Shaping a minibinder against ThiS

The target is the thiamine biosynthesis protein ThiS from Desulfovibrionaceae.

Target sequence: MVIVHLEPDGKTIEIPNVRSVLAVLNRLKLRSTMALVARDGELLTADRKLSNGDTLLVRKVTSAG

Starting binder sequence: SESELEEMIKFIMRLAARSERKGKLEKFAKQVYKFFSKQPNGKKLFKRFIKKAKKILSDKEKKLFKKLLKYFKEYLRENGDEELLKEVEEQ

The two are predicted to dock like this:
């Protein structure tokens, strides 16, 4: 279970059975070039692995374009 | 687009402030650069990010941004990217 705080949406989503940032982005239907992902203030690239209980901040960057 | 770039800048600066409070700003700067380096046309996007940040950030935010720039320049120097380093320094 990974917890995602989405911006600018202001939503919190729980995503089961994901082990990487890329998997989270795929579930959210976001390309890695169109989102910034952070964990505990650290920016993560799509290849980074995630642990159960991780909390992510995901900022979408294509919605205003 | 310019609005997407502004949103990206504000998000990065918010995280930079958090990283500075934790004493991890240098590591954060490397993470920011690595993010841009993995983008299509990443060097161009990085230059646009720096130029736009200087235009839109408040005086308080600019102090923090100058610290980020110091680390970006150090990392560019270490990697031997002299052309991008010169362009960043000419800001």
């Amino acid at each position: 279970m990974v917890i995602v705080h989405l911006e600018p949406d202001g939503k919190t989503i729980e995503i089961p059975n994901v082990r990487s940032v890329l998997a989270v982005l795929n579930r959210l239907k976001l390309r890695s070039t169109m989102a910034l992902v952070a964990r505990d203030g650290e920016l993560l690239t799509a290849d980074r692995k995630l642990s159960n209980g991780d909390t992510l901040l995901v900022r979408k960057v294509t919605s205003a374009g | 687009s310019e609005s997407e770039l502004e949103e990206m800048i504000k998000f990065i600066m918010r995280l930079a402030a958090r990283s500075e409070r934790k004493g991890k700003l240098e590591k954060f700067a490397k993470q920011v650069y690595k993010f841009f380096s993995k983008q299509p046309n990443g060097k161009k996007l990085f230059k646009r990010f720096i130029k736009k940040a200087k235009k839109i950030l408040s005086d308080k935010e600019k102090k923090l941004f100058k610290k980020l720039l110091k680390y970006f320049k150090e990392y560019l120097r270490e990697n031997g990217d002299e052309e991008l380093l010169k362009e960043v320094e000419e800001q």

All structures and outcomes here are model predictions, and none has been tested by experiment.

The first variant is R14L+L15Y+K27P. In the binder's first helix, R14 forms a salt bridge with target E7 and L15 rests on target A38 and L43; in the second, K27 grazes target E42. This variant's engagement with the target likely fades sharply, so the starting design remains the incumbent, the best so far. No reliable bound arrangement emerges. A lost salt bridge, a crowding tyrosine or a helix-breaking proline could each be responsible.

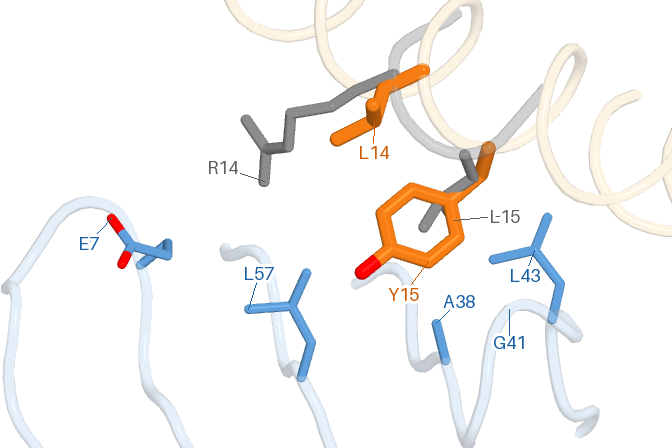
L15Y and R14L near target E7, A38 and L43, with old side chains gray, new ones orange and target residues blue. Here and below, any dashes link polar atoms that lie close in one sampled model; the description keeps to bonds found in a majority of the models.

Next is M8K+K34R. Binder M8 lies against target L36, while K34 has no lasting partner. For this binder, the pair is predicted to help binding, and the variant becomes the incumbent. K8 keeps target L36 and adds V61, and several contacts shift elsewhere. Lysine's long hydrocarbon stem can plausibly stand in for methionine, but neither swap can be credited alone.

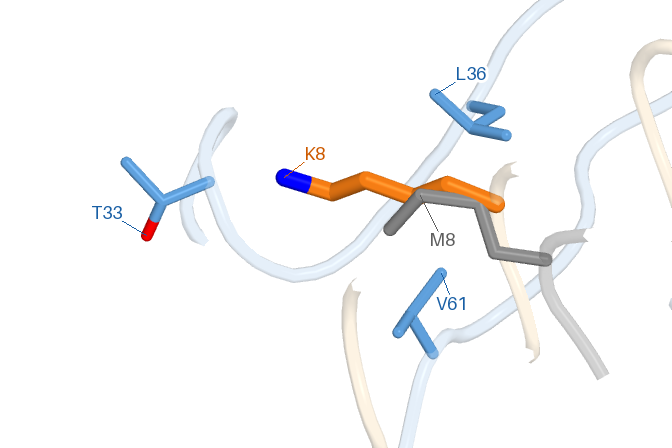
M8K beside target T33, L36 and V61.

In F11Y+I12T, binder F11 starts out against target L36, A38, L57 and R59, and I12 has no stable contact. The change hurts predicted binding badly and is dropped. The binder can no longer be placed with confidence. Both swaps add hydroxyl groups, which may be costly to bury without hydrogen-bond partners.

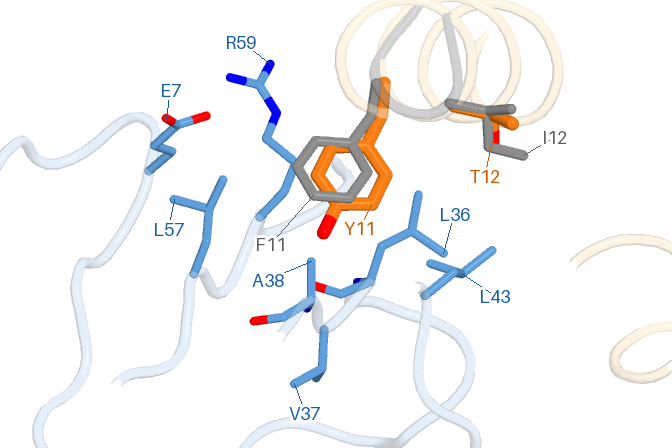
F11Y and I12T laid onto the earlier design's pose, near target L36, A38, L57 and R59.

K8W replaces the lysine lying along target L36 and V61. Were the binder to take on K8W, the expected result would be a loss of binding, so lysine stays. W8 retains only V61, and binder F11 loses target A38, although binder S19 gains a hydrogen bond to the backbone of target G41. The rigid ring probably fits less well than a flexible chain.

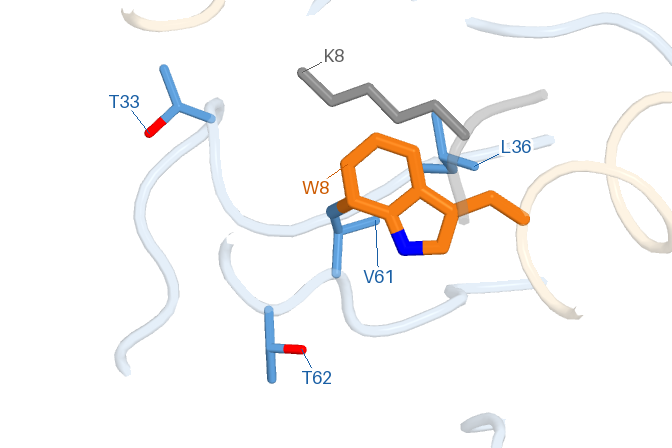
K8W with target T33, L36, V61 and T62.

R14E reverses the charge of the residue paired with target E7. Predicted binding goes down, and the incumbent stands. E14 finds a salt bridge with target R59, but binder R18 loses its own with target D40. The new pairing apparently does not repay those given up.

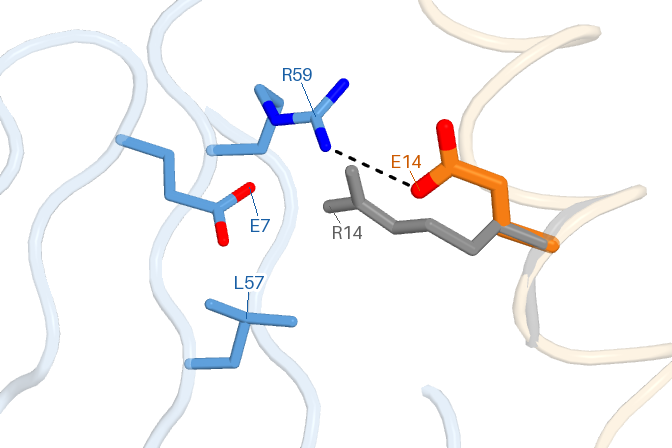
R14E among target E7, L57 and R59.

E7Q alters the binder's own E7, which in the incumbent touches target V61 and hydrogen-bonds to the backbone of target T62. The E7Q variant's engagement with the target likely intensifies greatly, making it the new incumbent. Q7 keeps the same contacts, while binder K8 gains a hydrogen bond to the backbone of target T33 and binder I12 meets target L36. A neutral amide is cheaper to withdraw from water than a carboxylate, which may let the helix settle closer.

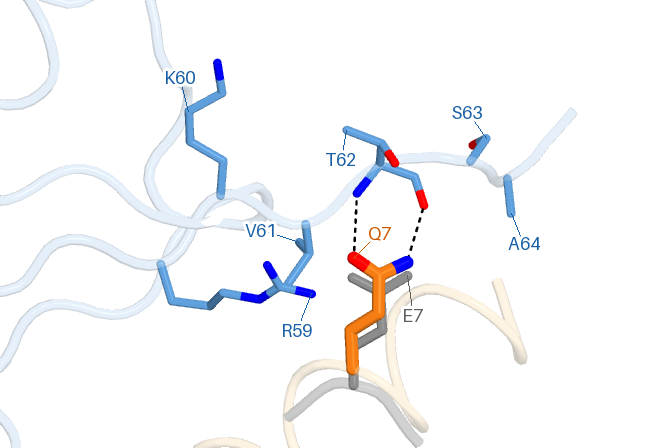
Binder E7Q beside the target stretch from R59 to A64.

R14H puts histidine in place of the arginine that pairs with target E7. For this binder, R14H is predicted to hinder binding, and it is set aside. H14 has no lasting partner, binder R18 loses target D40, and binder I12 loses target L36. Together with R14E, this suggests that the position needs reach and positive charge.

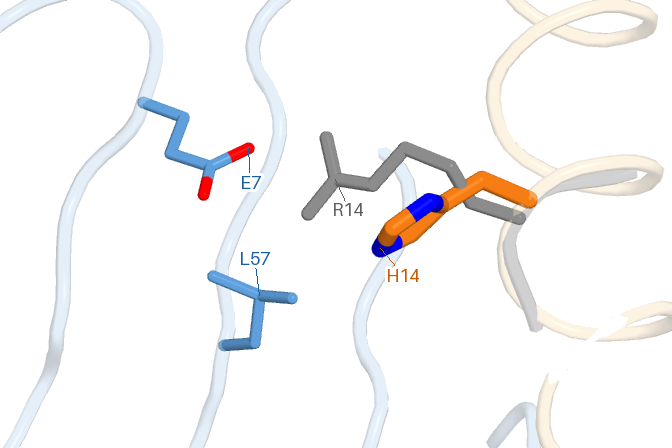
R14H near target E7 and L57.

K22Y changes a binder lysine that forms a salt bridge with target D40. The change helps computed binding and is carried forward. Y22 makes no stable contact with the target, so the contacts do not explain the gain.

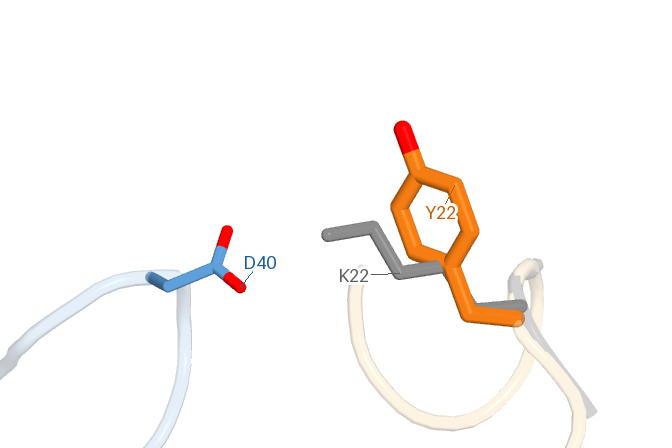
K22Y and target D40.

E4Q concerns a binder glutamate that leans on target M34, V61 and S63. Were the binder to take on E4Q, the predicted result would be essentially no change in binding, so E4 stays. Q4 keeps only V61, which suggests that the charge and the other contacts here matter little.

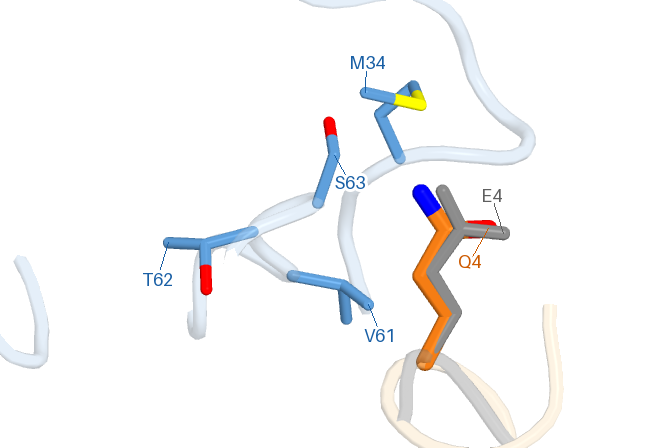
E4Q with target M34, V61, T62 and S63.

S3R+F35Y+K38M spans both interface helices. Binder S3 skims target T62 and G65, F35 sits on target L36 and L43, and K38 touches target T45 and forms a salt bridge with target D47. What happens to predicted binding is that it goes up, and all three swaps join the incumbent. R3 reaches target S63 and G65, Y35 keeps the ring's contacts and hydrogen-bonds to the backbone of target A35, and M38 lies against T45 and D47. Binder K27 also gains a salt bridge with target E42, and binder R34 a hydrogen bond with target T45. The satisfied tyrosine hydroxyl is an attractive explanation, but its effect is not isolated.

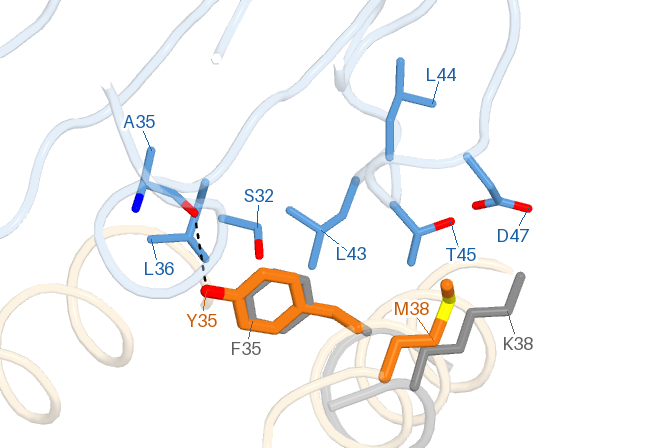
F35Y and K38M near target A35, L36, L43, T45 and D47.

F11Y, taken alone, adds a hydroxyl to the ring resting on target L36, L57 and R59. This variant's engagement with the target likely fades steeply, and F11 is retained. Y11 loses L57, while binder R3 slips from target S63 and binder R34 from target T45. Unlike Y35, this tyrosine gains no hydrogen bond to the target, so its hydroxyl probably intrudes on a nonpolar patch without compensation.

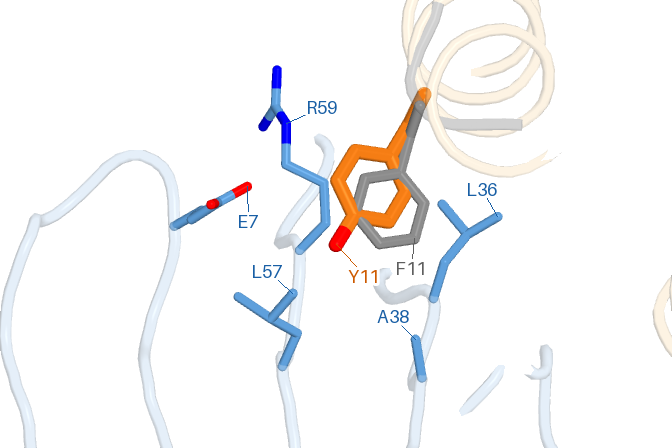
F11Y among target L36, A38, L57 and R59.

R3N shortens the binder side chain that touches target S63 and G65. For this binder, R3N is about binding-neutral in the model, and the incumbent is unchanged. N3 only brushes the target's tail, and binder R34 loses target T45. Arginine at position 3 therefore seems dispensable.

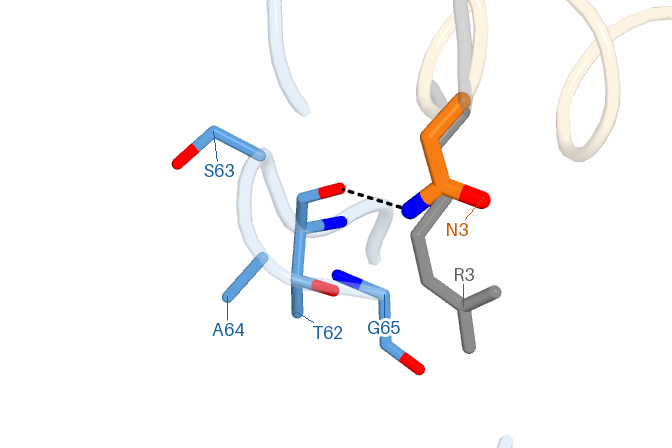
R3N beside target T62, S63, A64 and G65.

K8G removes the side chain that runs along target L36 and V61 and bonds to the backbone of target T33. The K8G change hurts predicted binding severely and is not kept. The model finds no convincing complex. Glycine can supply none of those side-chain contacts and may also loosen the helix.

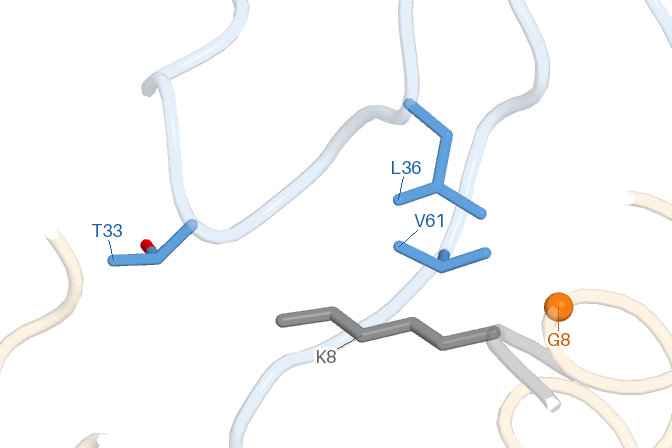
K8G with target T33, L36 and V61.

In L15V+R34K, binder L15 begins against target A38 and L43, while R34 hydrogen-bonds to target T45 and pairs with target D47. Were the binder to take on both, binding would be expected to stay about the same, and neither is adopted. V15 trades L43 for target G41, which binder S19 now also contacts. K34 loses the hydrogen bond but still touches T45 and keeps the salt bridge. Gains and losses may simply balance.

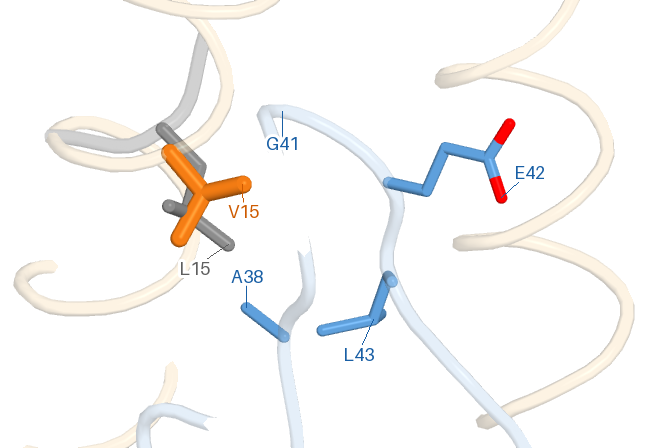
L15V near target A38, G41, E42 and L43.

E26P places proline in the binder's second helix, at a position with no lasting target contact. Predicted binding more or less stays put, and E26 remains. P26 has no stable partner either, and binder R3 and R34 let go of target S63 and T45, respectively. Proline may be tolerated because it falls near the start of the helix, where it disrupts least.

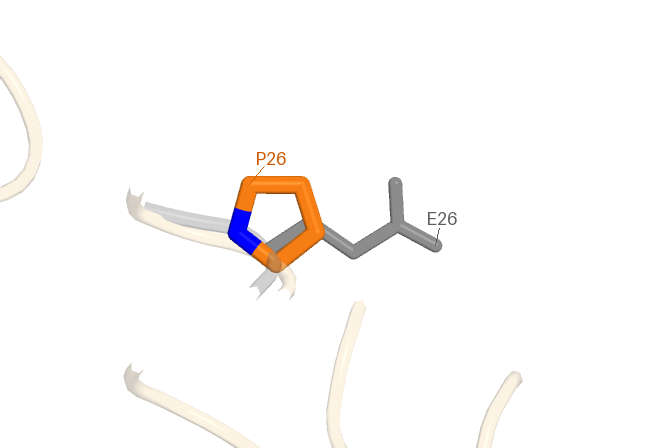
E26P on the binder, with no target residue close enough to draw.

F28H alters a binder ring that only grazes target G41 and L43. The F28H variant's engagement with the target likely remains about steady, and the incumbent holds. H28 still skims L43, though binder Q31, Y35 and P40 lose some packing. This ring seems to contribute little to the interface.

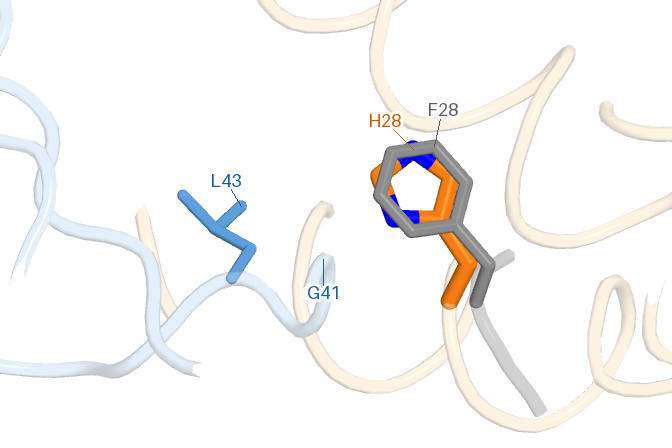
F28H beside target G41 and L43.

R3E+E4Q+F11Q falls within the first helix. Binder R3 touches target S63 and G65, E4 touches target M34 and V61 through S63, and F11 covers target L36, L57 and R59. For this binder, the combination is predicted to hinder binding greatly, and it is discarded. No dependable placement results. Losing F11 is the likeliest cause, since E4Q and a different swap at position 3 are tolerated singly, but the effects cannot be separated here.

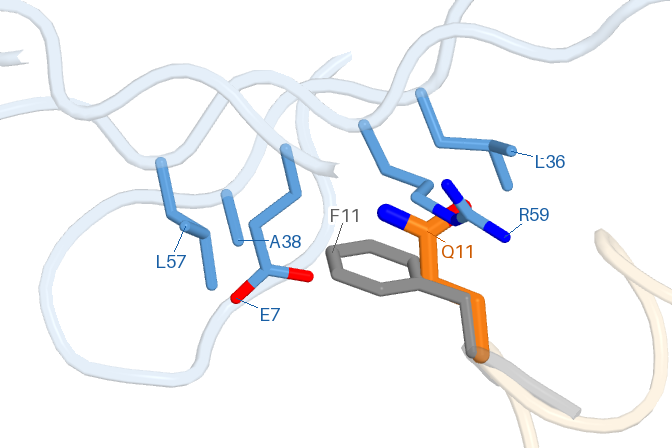
F11Q laid onto the earlier design's pose, near target L36, L57 and R59.

In K8I+V32I, binder K8 starts with its contacts to target T33, L36 and V61, while V32 just reaches target L43. The change hurts modelled binding heavily, leaving the incumbent in place. The bound arrangement is too uncertain to read. Branched, nonpolar isoleucine may be a poor substitute for lysine and its backbone hydrogen bond, though V32I could contribute too.

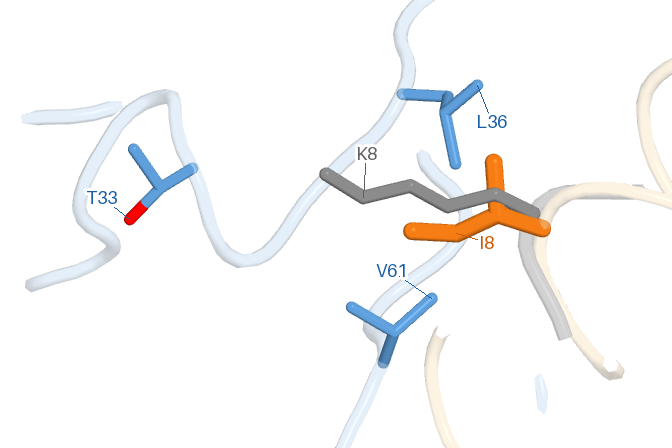
K8I laid onto the earlier design's pose, near target T33, L36 and V61.

K8F puts an aromatic ring where lysine meets target T33, L36 and V61. Were the binder to take on K8F, the predicted result would be a large loss of binding, so K8 stays. Again no trustworthy complex emerges. Taken together, the variants at this position suggest a site suited to a long, slender chain with a hydrogen-bond donor at its tip.

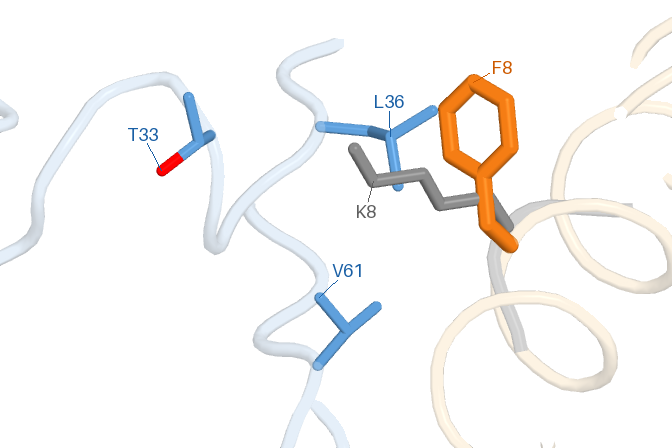
K8F with target T33, L36 and V61.

The best design overall carries S3R+E7Q+M8K+K22Y+K34R+F35Y+K38M. It is predicted to bind far better than the start, and its interface is modelled with confidence.

Final sequence: SERELEQKIKFIMRLAARSERYGKLEKFAKQVYRYFSMQPNGKKLFKRFIKKAKKILSDKEKKLFKKLLKYFKEYLRENGDEELLKEVEEQ

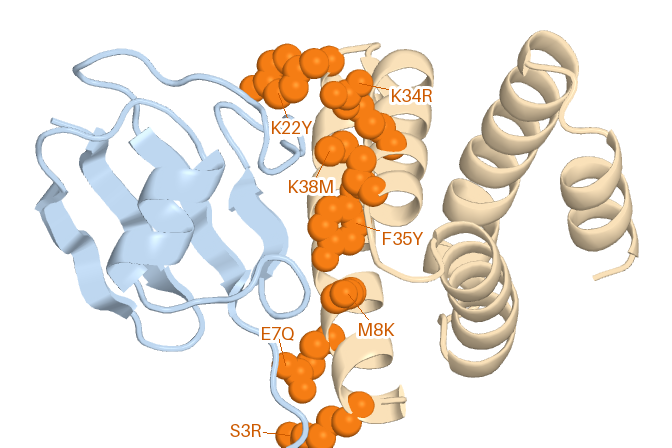
The whole final complex, with the target pale blue, the binder pale orange and side chains that differ from the start as orange spheres.

Against ThiS, the predictions favor two helices that cover the nonpolar strand surface around target L36 and hydrogen-bond to nearby backbone. In the binder's first helix, they favor neutral glutamine at position 7 beside target V61 and T62, lysine at 8 reaching over target L36 to T33, phenylalanine at 11 on target L36, L57 and R59, and arginine at 14 opposite target E7. In the second, Y35 bonds to the backbone of target A35 and M38 covers target T45 and D47, though these swaps are supported only as part of a group. Tyrosine at 22 is also favored, for reasons the contacts leave open.

Binder positions 3, 4, 26 and 28 tolerate the single swaps tried, and 15 and 34 accept a conservative pair. The predictions argue against glycine, rings and probably branched side chains at 8, added polarity at 11, and giving up the long, positive side chain at 14.